Mutational analysis of a minibinder against a Thermoleophilia GST N-terminal domain-containing protein

Target sequence: MIQVFQAEWCPFSAQVRERLNELDLPFVALPVPVAREERTVMEERTGTRAIPAVILEDGTVLAGDASEIIAQLDERFPEPPGAEQHREALAEHPLGRIIG

Starting binder sequence: GPPTIVRLEHDGVILTAVVSDEGVDAELIDAKGKTRRLRIPARETHLLPRKLYAAFAKFASSNLMDDFVSRVHKAVKAR

Modelled complex:
Amino acid sequence: MIQVFQAEWCPFSAQVRERLNELDLPFVALPVPVAREERTVMEERTGTRAIPAVILEDGTVLAGDASEIIAQLDERFPEPPGAEQHREALAEHPLGRIIG
Amino acid sequence: GPPTIVRLEHDGVILTAVVSDEGVDAELIDAKGKTRRLRIPARETHLLPRKLYAAFAKFASSNLMDDFVSRVHKAVKAR
Repeated sequence: MIQVFQAEWCPFSAQVRERLNELDLPFVALPVPVAREERTVMEERTGTRAIPAVILEDGTVLAGDASEIIAQLDERFPEPPGAEQHREALAEHPLGRIIG
Repeated sequence: GPPTIVRLEHDGVILTAVVSDEGVDAELIDAKGKTRRLRIPARETHLLPRKLYAAFAKFASSNLMDDFVSRVHKAVKAR
């Protein structure tokens, strides 16, 4: 299963999670401490303390700014038939803002 | 004790916070020189990541915001 180091209060984390939903890719959301220096488990697994970061099922780490991570997801995974429905639902109900 | 100053600059964007016993006074200056400010009273510093991201994330990269939030949080906790 895809693993995402992320935080609920981070809108860049939300962007990565939204793209994974659009791509129909299940994932585990792994919380991190607010302080980067406390993110030792994340650093051991990804080589970075910067959120968001993604570990694919084959162990590949996607890191960088959220837009760069999304571009790497797009390179690897074709859009499924339901991707447009997810975008339409998000546009009508911007839930990430409410949930945090 | 004296206030702690956090300052980061990347790609023409400057983020600054003055952390004191009264709270956090934060500022972003974008690449065009426009200033945005946020004051977080001491009683609200448990909301610090949400408030900083809400005010500034549209004007900064994800890495710059994550770094800034982390450093301001550390400064708050050190008091």

All structures and effects described here were predicted computationally, and real binding may differ.

1. The first mutant combined R50Y and K74E. In the binder's first helix, R50 had grazed target W9, and in the second, K74 had formed a salt bridge with target E37. Predicted affinity increased, and the mutant became the running best. Y50 lay against target W9 and E8, hydrogen bonding to the latter, while E74 met target A35 near the like charge of E38. Binder K77 gained a salt bridge to E38. Aromatic contact with W9 may have helped, but this pair alone could not show it.

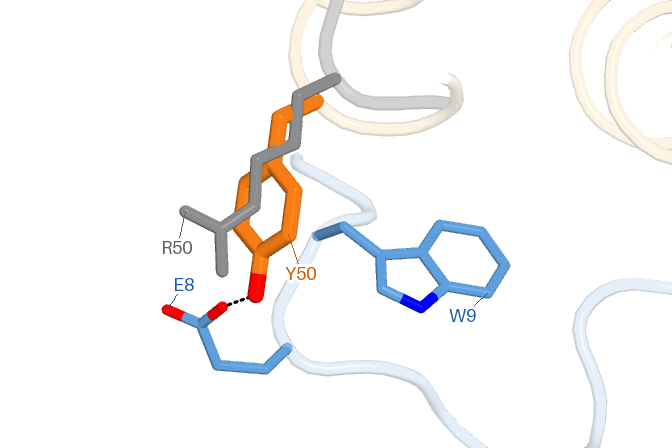
R50Y beside target E8 and W9, with the old side chain in gray, the new one in orange and target residues in blue. Only one of the repeated predictions is pictured each time, with dashes for its possible hydrogen bonds; the description keeps to bonds found in a majority of the models.

2. Y53H replaced a first-helix tyrosine that had spread across target W9, C10, P11 and F12. The mutation was expected to help and was carried forward. H53 touched only W9 and P11 but added a hydrogen bond to the W9 backbone, suggesting that a well-placed polar ring mattered more here than broad coverage.

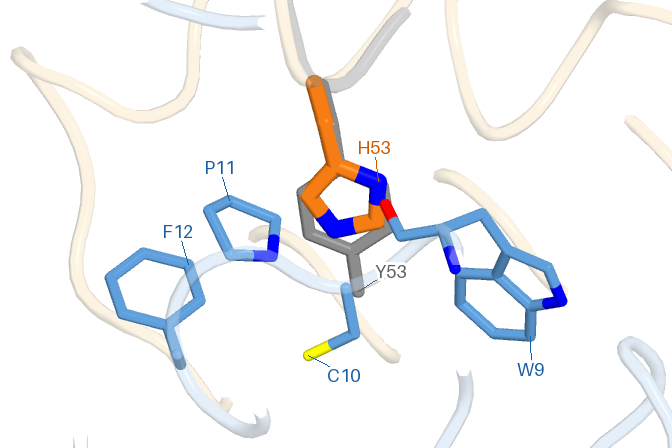
Y53H with target W9, C10, P11 and F12.

3. E74V removed a binder carboxylate that had rested on target A35, close to the acidic E37 and E38. Predicted affinity rose, making this the running best. V74 only brushed A35 and E37, and the salt bridge from binder K77 disappeared, so the gain probably came from relieving charge repulsion.

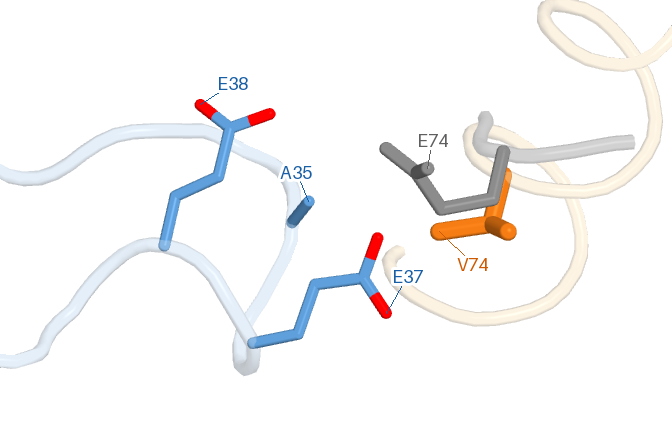
E74V with target A35, E37 and E38.

4. V74I added one carbon to the valine that skimmed target A35 and E37. This was expected to hurt, and valine stayed. I74 made fuller contact with both residues, but extra hydrophobic bulk beside a charged glutamate apparently brought no benefit.

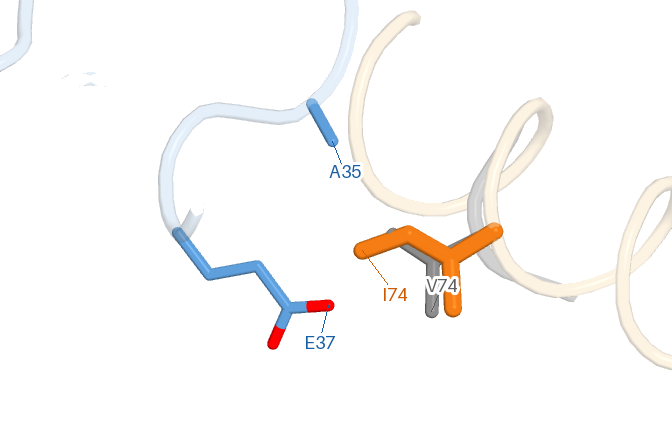
V74I with target A35 and E37.

5. S70W altered a second-helix serine that had nestled against target A35 and R36 and hydrogen bonded to the R36 backbone. Predicted affinity fell sharply, and the mutant was discarded. No reliable complex emerged. The indole was probably too large for so close an approach to the target's main chain.

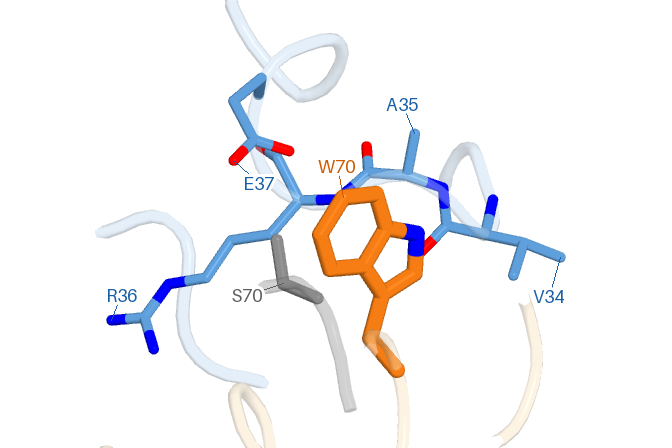
S70W with target V34, A35, R36 and E37.

6. P49E exchanged a first-helix proline lying against target W9 for a glutamate. It was expected to hurt badly and was not kept. E49 touched target W9 and V34, and binder V69 reached W9, but H53 lost its backbone hydrogen bond. A flexible, charged residue may have suited this nonpolar patch less well than a rigid ring.

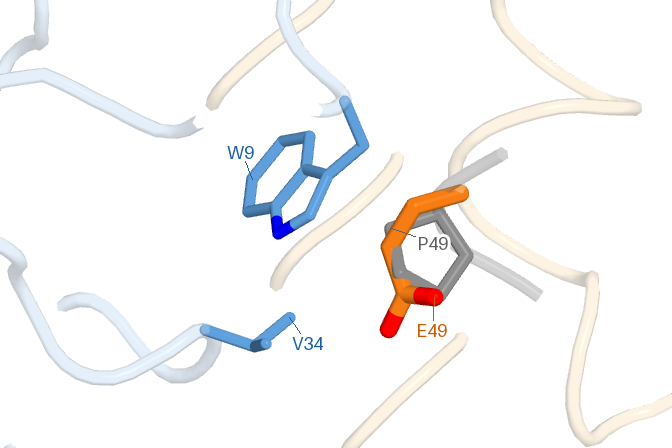
P49E with target W9 and V34.

7. Y50F and V69H were made together. Y50 had rested on target W9, while V69, in the second helix, had been at the edge of contact with target V34. A large decrease in predicted affinity left the running best unchanged. Both new rings touched W9, and the hydrogen bond from binder H53 was lost. Crowding around W9 was plausible, although the missing hydroxyl could also have contributed.

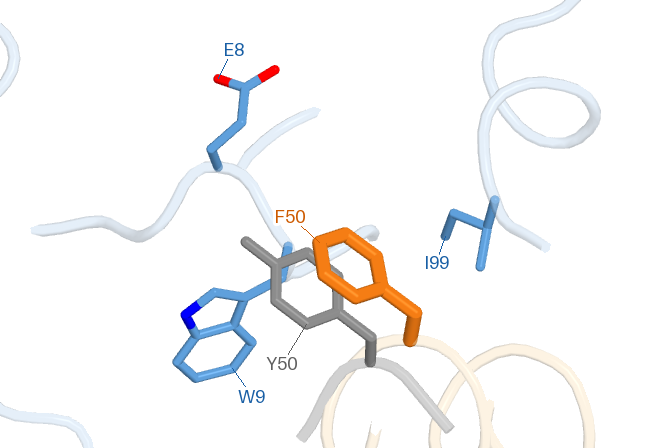
Y50F with target E8, W9 and I99.

8. D66E and S70Q lengthened two second-helix side chains. D66 had formed salt bridges with target R36 and R39 and a hydrogen bond to the backbone of I51, while S70 had bonded to the R36 backbone. The pair was expected to hurt severely and was dropped. The binder could not be placed with confidence, perhaps because these polar contacts depended on short side chains.

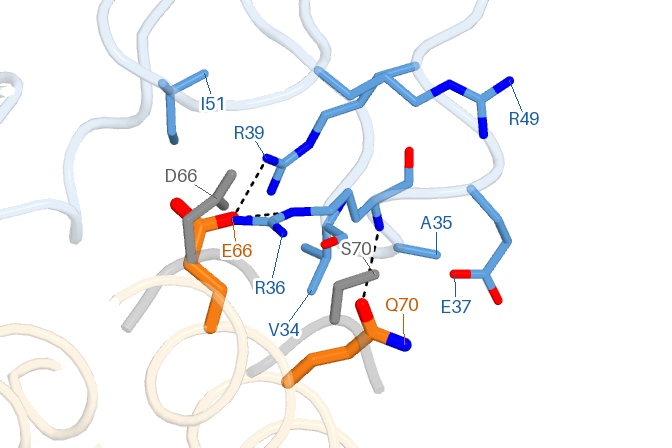
D66E and S70Q with target V34, A35, R36, E37, R39, R49 and I51.

9. D66N kept the size of the binder aspartate that paired with target R36 and R39 but removed its charge. Predicted affinity decreased steeply, so aspartate remained. The prediction gave no dependable binding mode. Since an amide cannot form salt bridges, the result pointed to a need for negative charge beside these arginines.

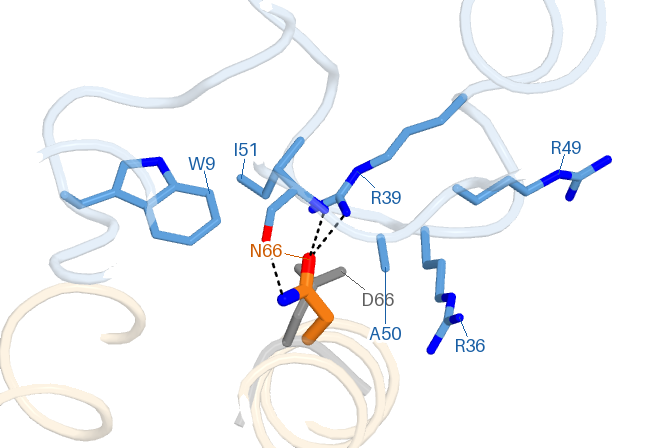
D66N with target W9, R36, R39, R49, A50 and I51.

10. V69M put a longer, flexible side chain where the binder's valine had only glanced off target V34. The mutation was expected to hurt greatly and was set aside. With no trustworthy arrangement of the two chains, the cause was uncertain, though there may have been little spare room around the valine.

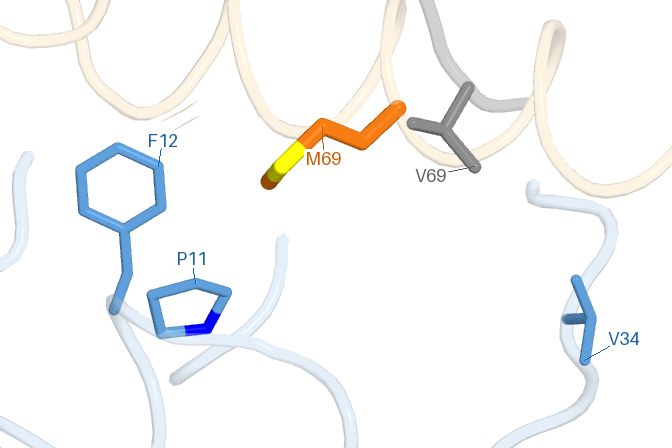
V69M with target P11, F12 and V34.

11. S62N and H73F changed two well-separated positions in the second helix. S62 had touched target F12 and hydrogen bonded to D65 and the A66 backbone, and H73 had lain over target V34 and A35. Predicted affinity decreased, and neither mutation was retained. N62 bonded instead to the backbones of target I51, G64 and A66, while F73 kept the histidine's contacts. Both N62 and binder N63 now lacked hydrogen bonds to D65, a possible cause, although the mutations were not separated.

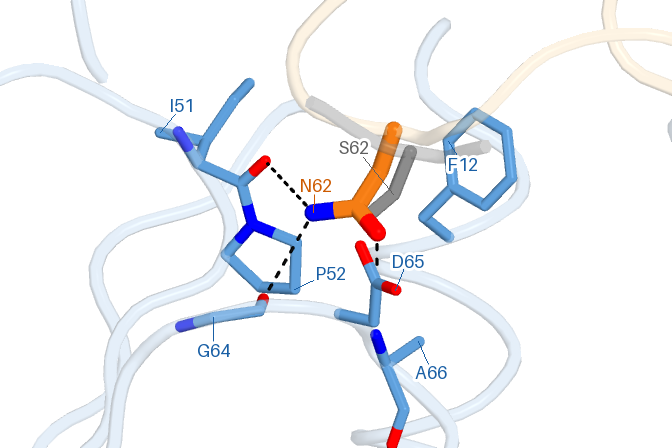
S62N with target F12, I51, P52, G64, D65 and A66.

12. H53Y restored the original tyrosine, and D67E extended a second-helix aspartate. H53 had bonded to the target W9 backbone, and D67 had leaned on target R36. The combination was expected to hurt, so the running best stood. Y53 again covered W9 through F12, and E67 gained a salt bridge with R36, but binder S62 traded its bonds to target D65 and A66 for one to I51. The loss agreed with the earlier preference for histidine, leaving the effect of D67E unresolved.

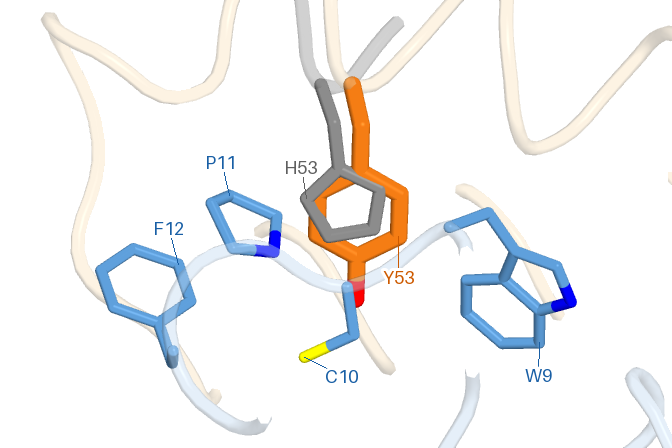
H53Y with target W9, C10, P11 and F12.

13. Y50R returned the binder tyrosine resting on target W9 to arginine. Predicted affinity dropped markedly, and tyrosine was kept. R50 still touched W9 and formed a salt bridge with target E8, but binder H53 lost its hydrogen bond, as did the S62 backbone. This single reversion supported a role for Y50 in the first mutant's gain, possibly through seating the helix against W9.

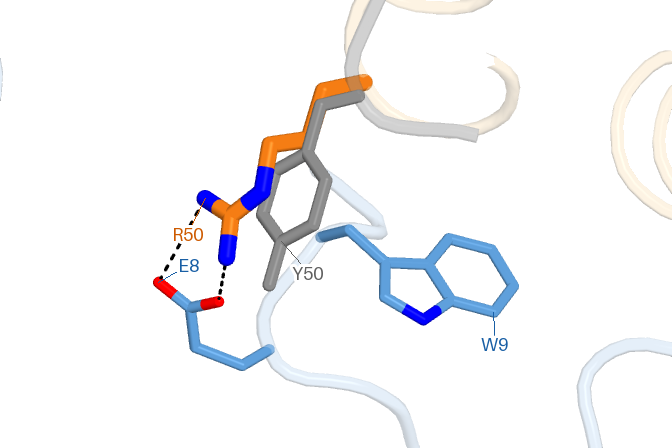
Y50R with target E8 and W9.

14. M65L and H73Y were paired in the second helix, where M65 had contacted target F12 and H73 had covered target V34 and A35. They were expected to hurt and were not adopted. Both replacements kept those partners, yet binder H53 lost its hydrogen bond and S62 lost part of its network. The altered shapes may have shifted the binder, but neither could be singled out.

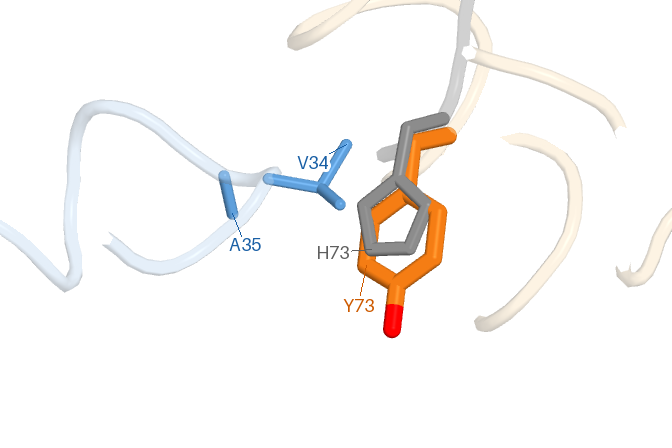
H73Y with target V34 and A35.

15. D66E, now alone, added a methylene to the binder residue that linked target R36, R39 and I51. The decrease in predicted affinity was large, and D66 stayed. E66 kept the R39 salt bridge but lost the one to R36 and the hydrogen bond to I51. Farther away, binder A57 left target F12 and H53 lost its hydrogen bond. Together with D66N, this implied that both charge and reach mattered.

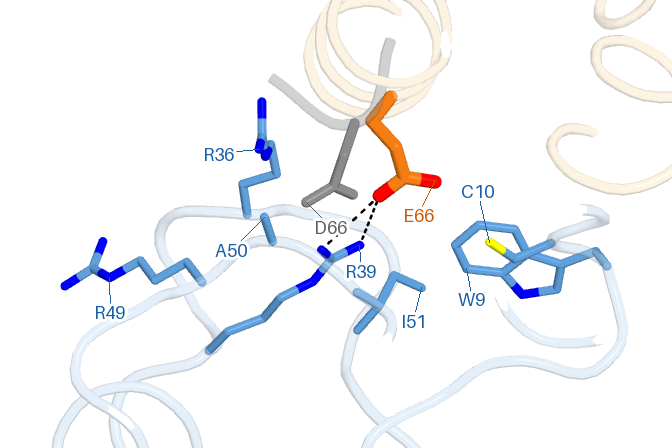
D66E with target W9, C10, R36, R39, R49, A50 and I51.

16. A57L enlarged a binder loop residue that had sat against target F12. It was expected to hurt substantially and was rejected. L57 reached target P11 as well as F12, but the hydrogen bonds from binder H53 and the S62 backbone disappeared. The leucine may have acted as a wedge, displacing the polar contacts on either side.

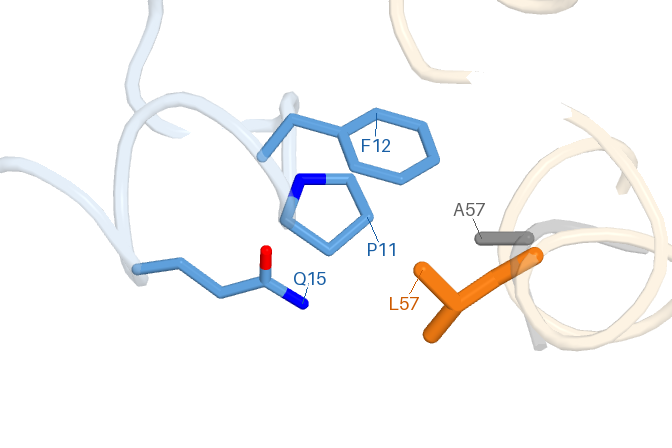
A57L with target P11, F12 and Q15.

17. S62N and S70Q replaced two binder serines with amides. S62 had bonded to target D65 and A66, and S70 to the R36 backbone. Predicted affinity decreased greatly, and both serines remained. No credible docked structure was obtained. Every mutant that enlarged position 70 had ended this way, which cast suspicion on Q70, although it was never tested alone.

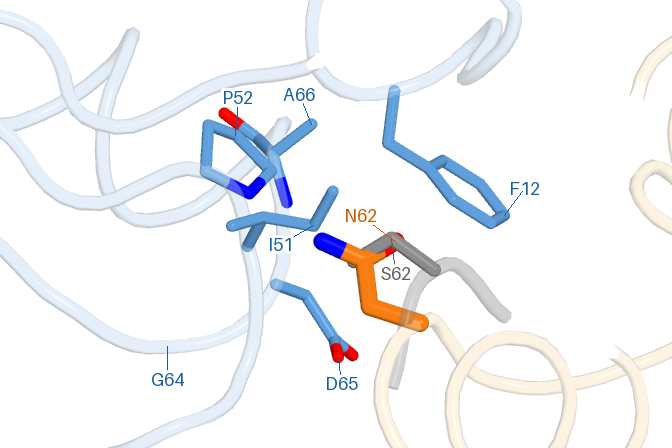
S62N with target F12, I51, P52, G64, D65 and A66.

18. V69W introduced an indole in place of the binder valine that lightly touched target V34. This was expected to hurt considerably, and the running best was unchanged. The binder's placement was too uncertain to assign contacts. As with methionine, and with histidine in its double mutant, excess size was a likely explanation.

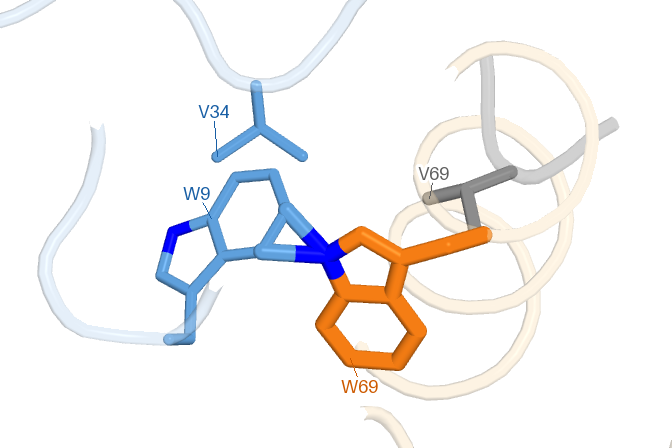
V69W with target W9 and V34.

The best design overall was the third mutant, carrying R50Y, Y53H and K74V relative to the start. Its interface was confidently modelled, and its predicted affinity was much higher than that of the starting binder.

Final binder sequence: GPPTIVRLEHDGVILTAVVSDEGVDAELIDAKGKTRRLRIPARETHLLPYKLHAAFAKFASSNLMDDFVSRVHVAVKAR

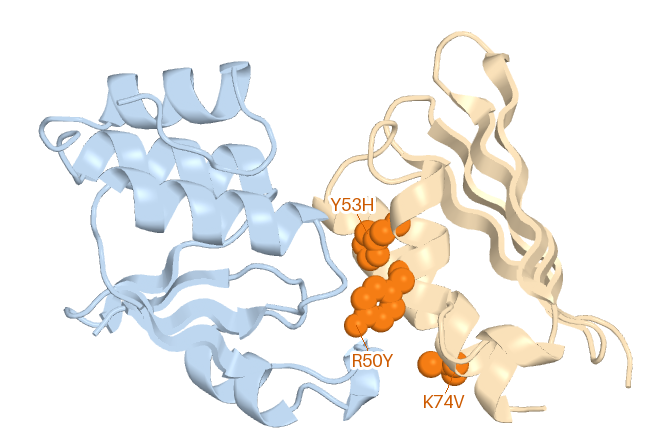
The final complex, with the target in pale blue, the binder in pale orange and side chains that differ from the start as orange spheres.

The predictions favored a binder that engaged both the target's arginines and its aromatic W9 and F12. Binder position 66 needed the charge and short reach of aspartate to join R36, R39 and the I51 backbone, with N63, D67 and a small S70 also meeting R36. Around target W9, the preferred residues were proline at 49, tyrosine at 50 and histidine at 53, whose backbone hydrogen bond was missing from many poorer mutants. Target F12 was covered by a small A57 together with S62 and M65, while H73 lay over target V34 and A35. The evidence for keeping S62, M65, D67 and H73 came only from double mutants. Near target E37 and E38, position 74 did best with a compact, uncharged valine.

The predictions disfavored added bulk at binder positions 57, 69, 70 and 74, glutamate at 49 or 74, and either lengthening or neutralizing D66. Extra contacts, even salt bridges, were not expected to help when they came at the cost of the existing hydrogen bonds to the target's backbone.